# Fitting a minibinder to a tetracycline repressor-like domain

How can a small helical protein cover a surface where greasy side chains lie among charged ones? Burying leucine or valine is generally favorable, but taking water away from arginine or aspartate has a cost. Our target, a tetracycline repressor-like C-terminal domain-containing protein from Geodermatophilaceae, presents this mixture.

Target sequence: MTASVRPLPVGAIAPFVLPADGGSLAADLHELARVWSSAPDATELRALPADPSARAHEELRRGADRVVDEGLALLLQRARDRGEGVPLRPTWVAVRTVRGLLVSRLLGRPLDPAVVPDLVDRVLLPLLRSGLHPV

Starting binder, 71 residues: MAPLEEILEIFLVDARWRGDLDEAREARHDLREYIRDLAEEEGSDEAFEQAEELIRLIDEGFDEVEAEIAA

All structures and effects on binding here are computed predictions, not measurements. Each mutant is made from, and compared with, the template, meaning the best design so far. Mutations always refer to the binder.

## The first helix

Problem: How would D14P with E26S change the interaction with the target?

Solution: It is predicted to weaken greatly. Binder D14 and E26 form salt bridges with target R99 and R96, respectively, and the mutant cannot be placed reliably. Both charges disappear, and proline may also disrupt the helix.

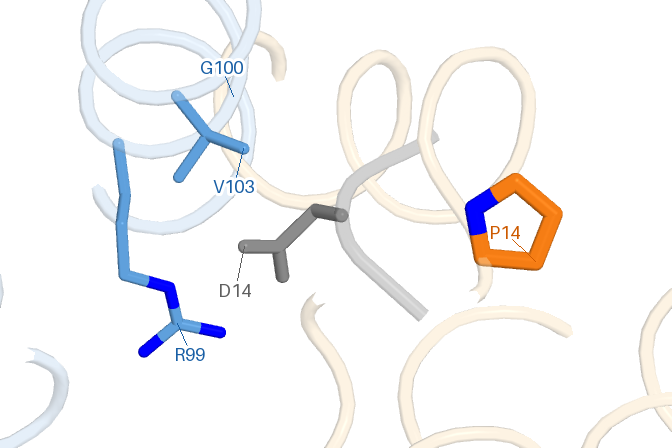
D14P laid onto the template's pose, with the old side chain gray, the new one orange and target R99, G100 and V103 blue. Only one of the repeated predictions is pictured each time, with dashes for its possible hydrogen bonds; the description keeps to bonds found in a majority of the models.

Problem: Could you tell me whether E6D with I10L is likely to hurt the interaction?

Solution: No, it should help greatly, and this mutant becomes the template. Binder I10 lies against target T97, G100 and L101, whereas L10 meets G100 and L111. The shorter binder D6 only grazes target L111 and V115, which E6 rests against. Leucine may fit the helix better, but neither mutation is tested alone.

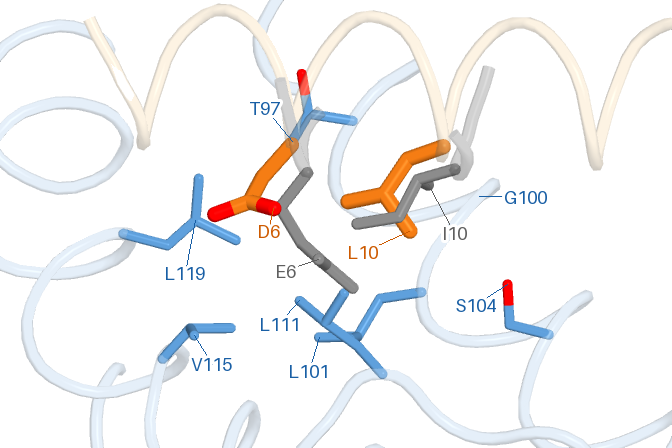
I10L and E6D, with target T97, G100, L101, L111 and V115.

Problem: Are F11H, V13I and W17F together worth making?

Solution: Probably, yes. A gain in binding is predicted, and all three enter the template. Binder H11 keeps phenylalanine's contacts with target V93 and R96 and adds a hydrogen bond to T97. Binder I13 retains target S104 but loses V103. Binder F17, like tryptophan, sits among target L60, R61, A64 and V103, and it also reaches L48. The new hydrogen bond may contribute to the shared gain.

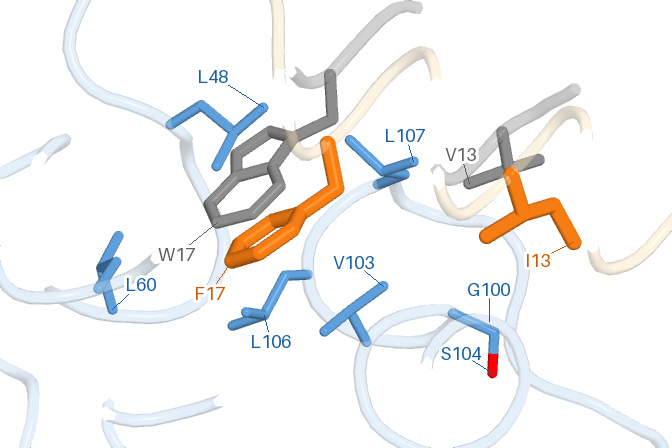
W17F and V13I, with target L48, L60, V103 and S104.

Problem: True or false: D14Q with G19V would boost affinity.

Solution: False; predicted affinity falls sharply, and no dependable pose emerges. Neutral glutamine cannot reproduce binder D14's salt bridge to target R99. Binder G19 only brushes target P52, but valine might strain that binder loop.

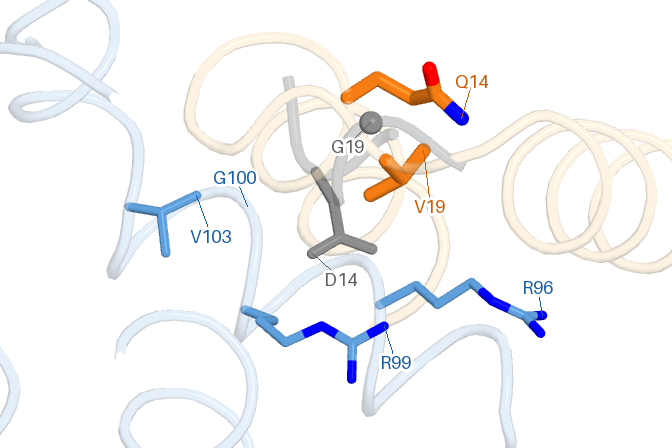
D14Q and G19V laid onto the template's pose, with target R96, R99, G100 and V103.

## Contacts along both helices

Problem: Would a mutant with R18Q, L31A and Y34V bind better or worse than the template?

Solution: Worse; predicted binding drops. Binder Q18 still touches target R61 and R99 but loses R18's salt bridge to target D65. Binder V34 keeps target V93 while giving up L127 and L132, and binder A31 loses a faint contact. These losses seem to outweigh any relief from removing a positive charge near the target's arginines.

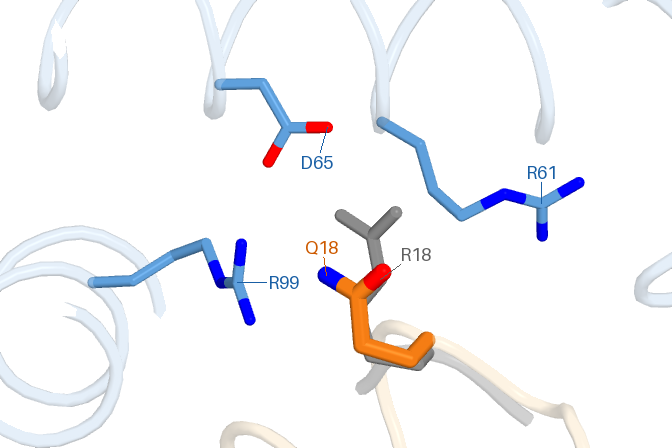
R18Q, with target R61, D65 and R99.

Problem: How would D6I with D14Q change the interaction?

Solution: It should weaken severely, leaving the binder's placement uncertain. In this template, binder D6 pairs with target R122, and binder D14 with target R99. Neither replacement is charged. Every mutant lacking D14 fares badly, which suggests that its salt bridge matters, although it never changes alone.

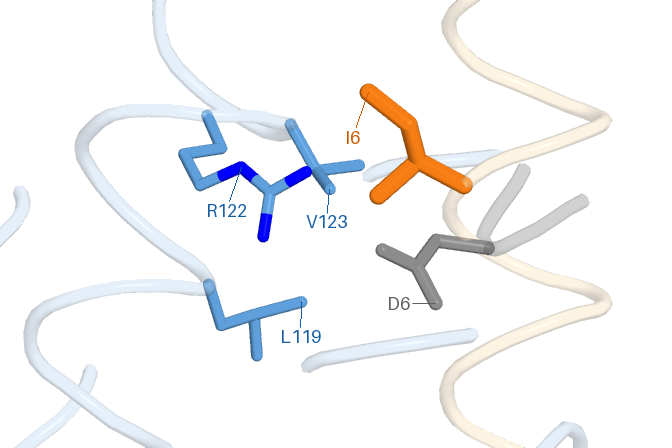
D6I, with target L119, R122 and V123.

Problem: Are I7L, R18Q and Y34A together likely to hurt the interaction?

Solution: Yes, a large loss is predicted, with no trustworthy pose. Binder I7 normally touches target V123 and L127, and leucine keeps its greasy character. The likelier costs are losing binder R18's bridge to target D65 and the binder Y34 ring that covers target V93, L127 and L132.

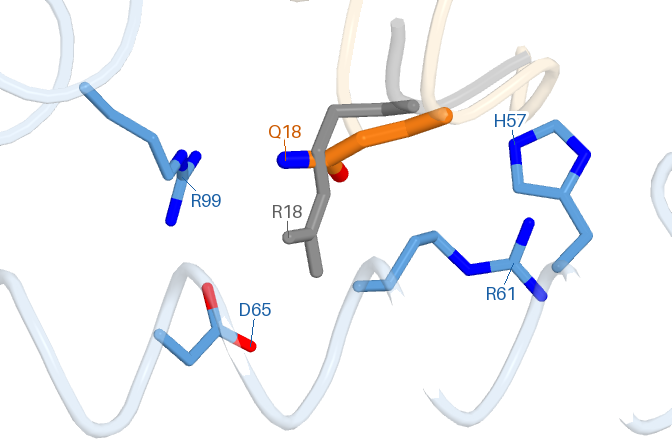
R18Q laid onto the template's pose, with target H57, R61, D65 and R99.

## Around target R96 and T97

Problem: Consider P3T, H11K and E41L. Are they worth it?

Solution: Probably not; binding is predicted to fall steeply, and the pose is unresolved. Binder P3 and E41 have little or no target contact, while binder H11 nestles against target V93, R96 and T97. Lysine there could be repelled by target R96.

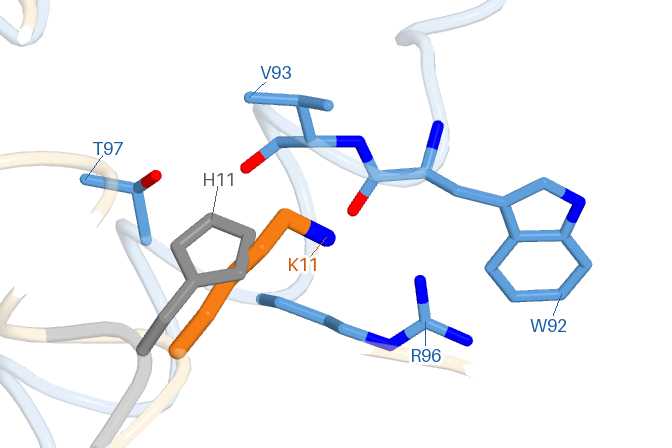
H11K laid onto the template's pose, with target W92, V93, R96 and T97.

Problem: True or false: H11M with E26R would boost affinity.

Solution: False; predicted affinity stays about level, and the template stands. Binder M11 keeps only target R96, losing V93 and the hydrogen bond to T97. Binder position 26 skims target R96 with either charge. The contacts do not explain this tolerance, but the hydrogen bond appears dispensable.

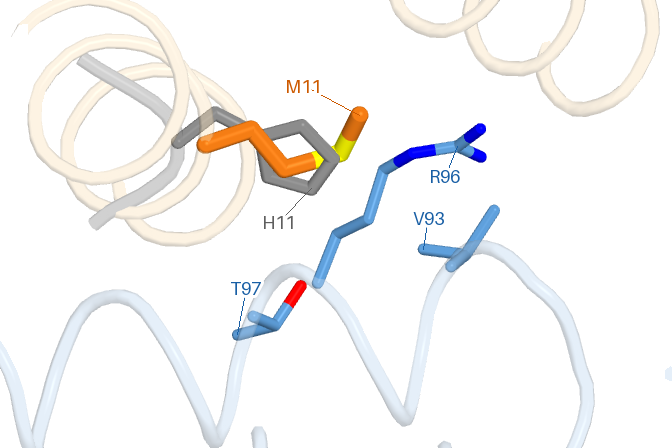
H11M, with target V93, R96 and T97.

Problem: Suppose you are ordering the I7Y, H11Y mutant. Would it bind better or worse than the template?

Solution: Much worse, by prediction, and it finds no convincing pose. Tyrosine adds bulk where binder I7 meets target V123 and L127, and where binder H11 meets target T97. Crowding is plausible, perhaps mainly at position 7, since earlier templates accommodate phenylalanine at 11.

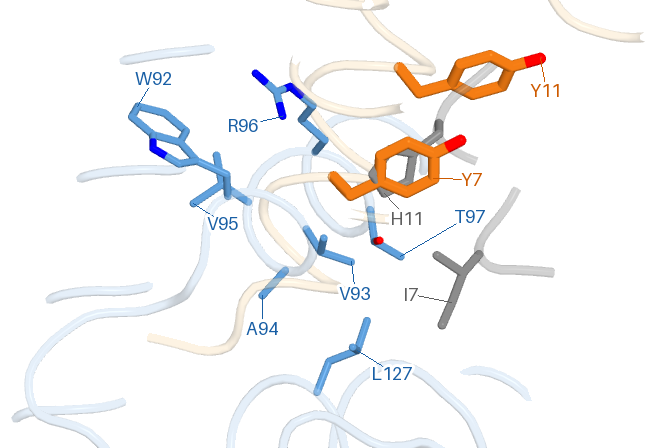
H11Y and I7Y laid onto the template's pose, with target V93, R96, T97 and L127.

Problem: How would A27Y with E41H change the interaction?

Solution: Little change is expected, so neither is kept. Binder Y27 rests on target R96, as alanine does, and adds a hydrogen bond to R99. Binder position 41 still makes no lasting contact. Binder R18 loses some contact with target R61 and R99, possibly offsetting the gains.

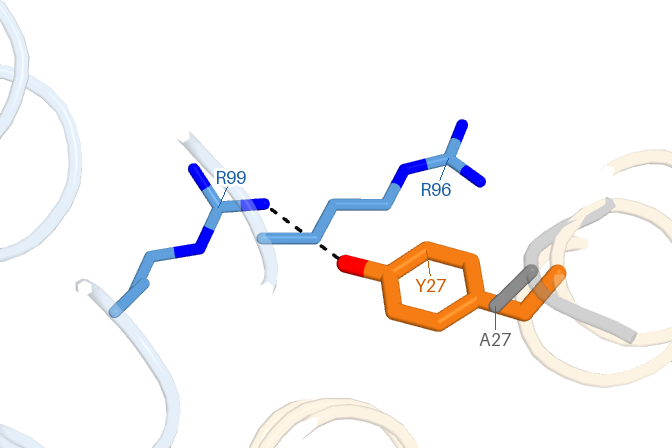
A27Y, with target R96 and R99.

## Around target G100 and L101

Problem: Could you say whether L10T with L38H is likely to hurt binding?

Solution: Yes, it is predicted to hurt badly, with no reliable placement. Binder L10 now covers target T97, G100, L101 and L119, while binder L38 has no consistent partner. Threonine is probably too short and polar for this largely nonpolar patch.

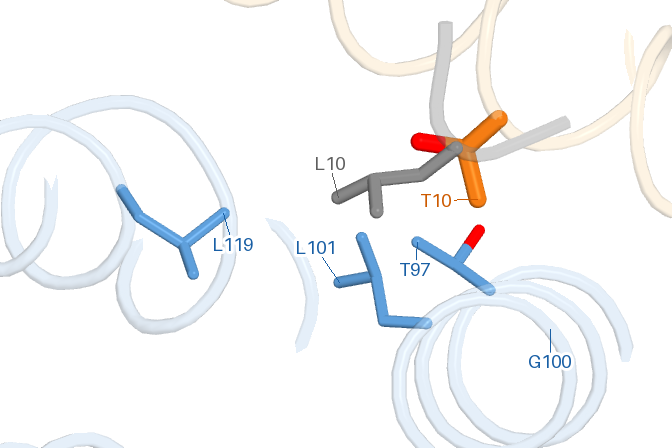
L10T, with target T97, G100, L101 and L119.

Problem: Is the combination of L10W, Y34N and E41G worth trying?

Solution: Probably not; binding is predicted to fall. Binder W10 touches the same target residues as leucine, but binder N34 loses target L127 and L132. That lost packing may be responsible, and binder G41, away from the target, could loosen its helix.

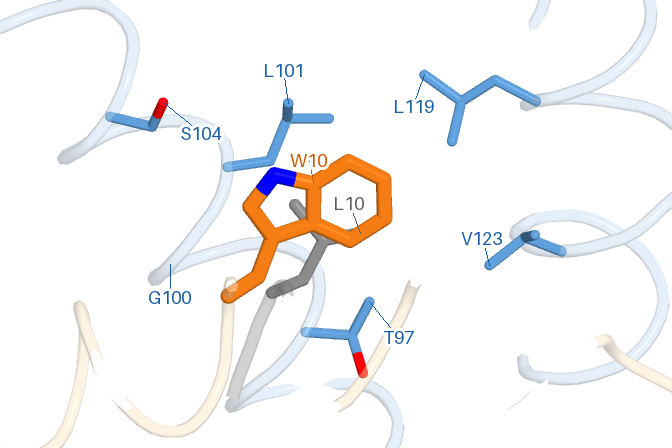
L10W, with target T97, G100, L101 and L119.

Problem: True or false: L10V with F17R would raise affinity.

Solution: False; computed affinity plunges, and no clear pose remains. Valine shortens binder position 10. Arginine replaces the binder ring lying among target L48, L60, A64 and V103, presumably a poor place for a charge, especially beside target R61.

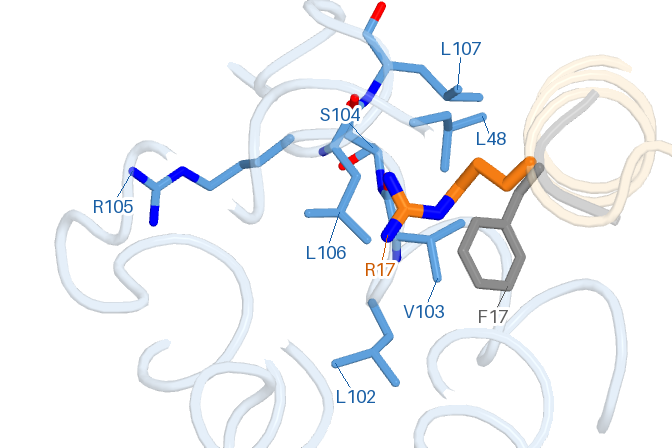
F17R laid onto the template's pose, with target L48, V103 and L107.

Problem: Would the L10V, A27F mutant bind better or worse than the template?

Solution: Far worse, according to the prediction. Binder V10 no longer reaches target L119, while binder F27 keeps alanine's contact with target R96. Since tyrosine is tolerated at 27, valine is the likelier cause. Like threonine and the original isoleucine, it branches next to the backbone, which may suit position 10 poorly.

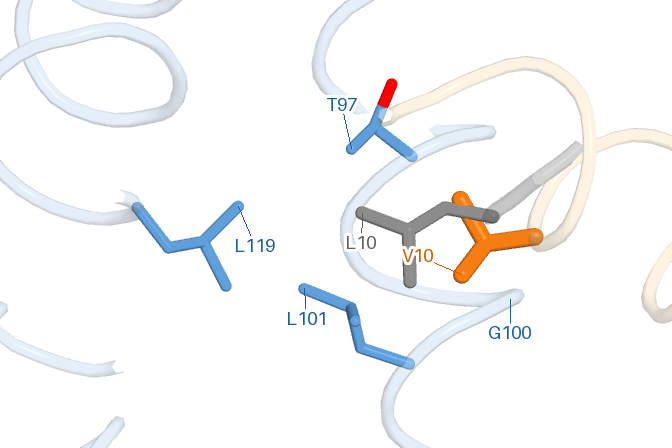
L10V, with target T97, G100, L101 and L119.

## The flanks near target V123 and L60

Problem: How would A2G, P3I and I7E change the interaction?

Solution: They are expected to weaken it drastically, leaving the pose in doubt. Binder A2 and P3 scarcely reach the target, but binder I7 lies against target V123 and L127. Burying glutamate there is probably costly.

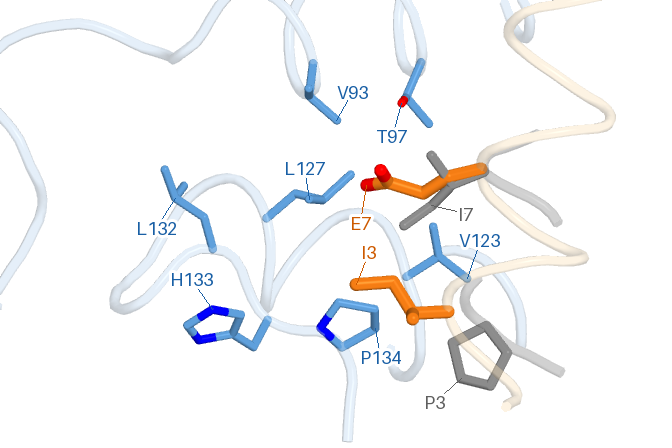
I7E and P3I laid onto the template's pose, with target V93, T97, V123 and L127.

Problem: Is I7L with D30L likely to hurt the interaction?

Solution: No, it should help, and this mutant becomes the template. Binder L7 keeps target V123 and exchanges L127 for T97. Binder L30 trades aspartate's salt bridge with target R96 for packing against W92, while binder E26 takes over the bridge. The pair may thus add nonpolar contact without leaving that arginine unpaired.

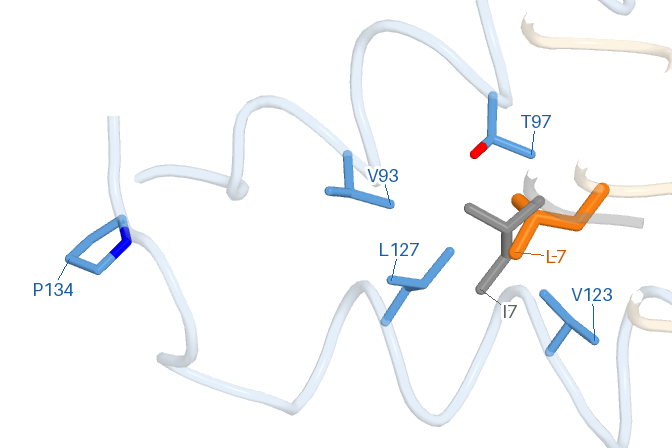
I7L, with target T97, V123 and L127.

Problem: What about F17V with A27S? Is it worth it?

Solution: Probably not; a drop in binding is predicted, so the template stays. Binder V17 keeps target L60 and V103 but loses the ring's packing against L48, R61 and A64. Binder S27 replaces packing against target R96 with a hydrogen bond, apparently too little to compensate.

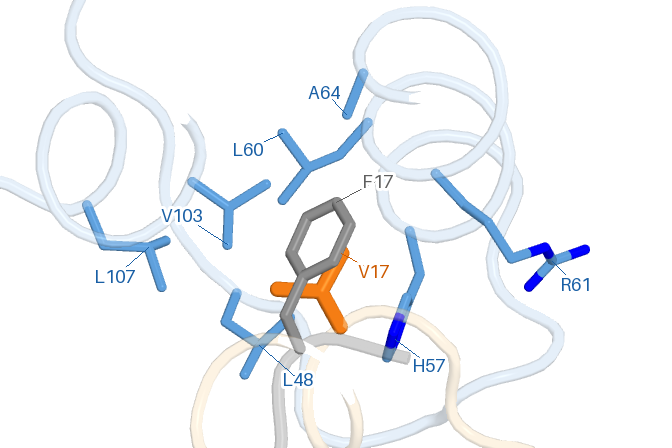
F17V, with target L48, L60, R61, A64 and V103.

## The whole interface

The best design overall carries E6D, I7L, I10L, F11H, V13I, W17F and D30L. It is predicted to bind far better than the start, with a confidently modelled interface.

Final sequence: MAPLEDLLELHLIDARFRGDLDEAREARHLLREYIRDLAEEEGSDEAFEQAEELIRLIDEGFDEVEAEIAA

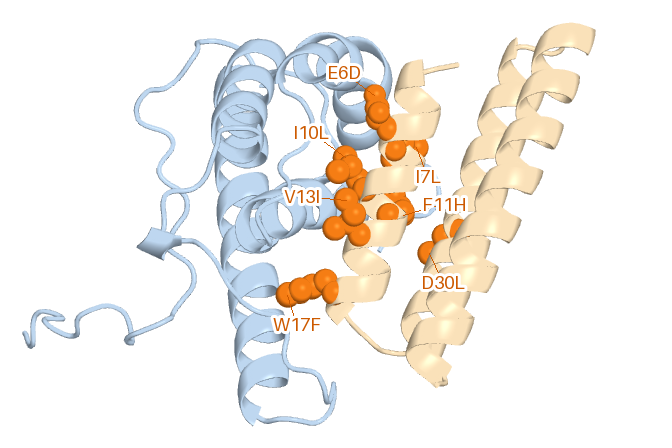
The final complex, with the target pale blue, the binder pale orange and side chains that differ from the start as orange spheres.

The predictions favor nonpolar packing bordered by paired charges, although every mutation comes in a group and individual roles are inferred. For packing, they favor binder leucines at 7, 10 and 30, against target V123, L101 and W92, respectively. They also favor an aromatic ring at binder 17, among target L48, L60 and V103, and tyrosine at 34, across target V93, L127 and L132.

For charge pairing, they favor binder D14 opposite target R99, binder R18 opposite target D65, and an acid within reach of target R96. Histidine suits binder position 11, though methionine appears tolerated, and position 27 has room for tyrosine.

The predictions argue against removing the binder's charges at 14 or 18, introducing charges at 7, 11 or 17, placing tyrosine at 7, or shrinking the side chains at 10, 17 and 34.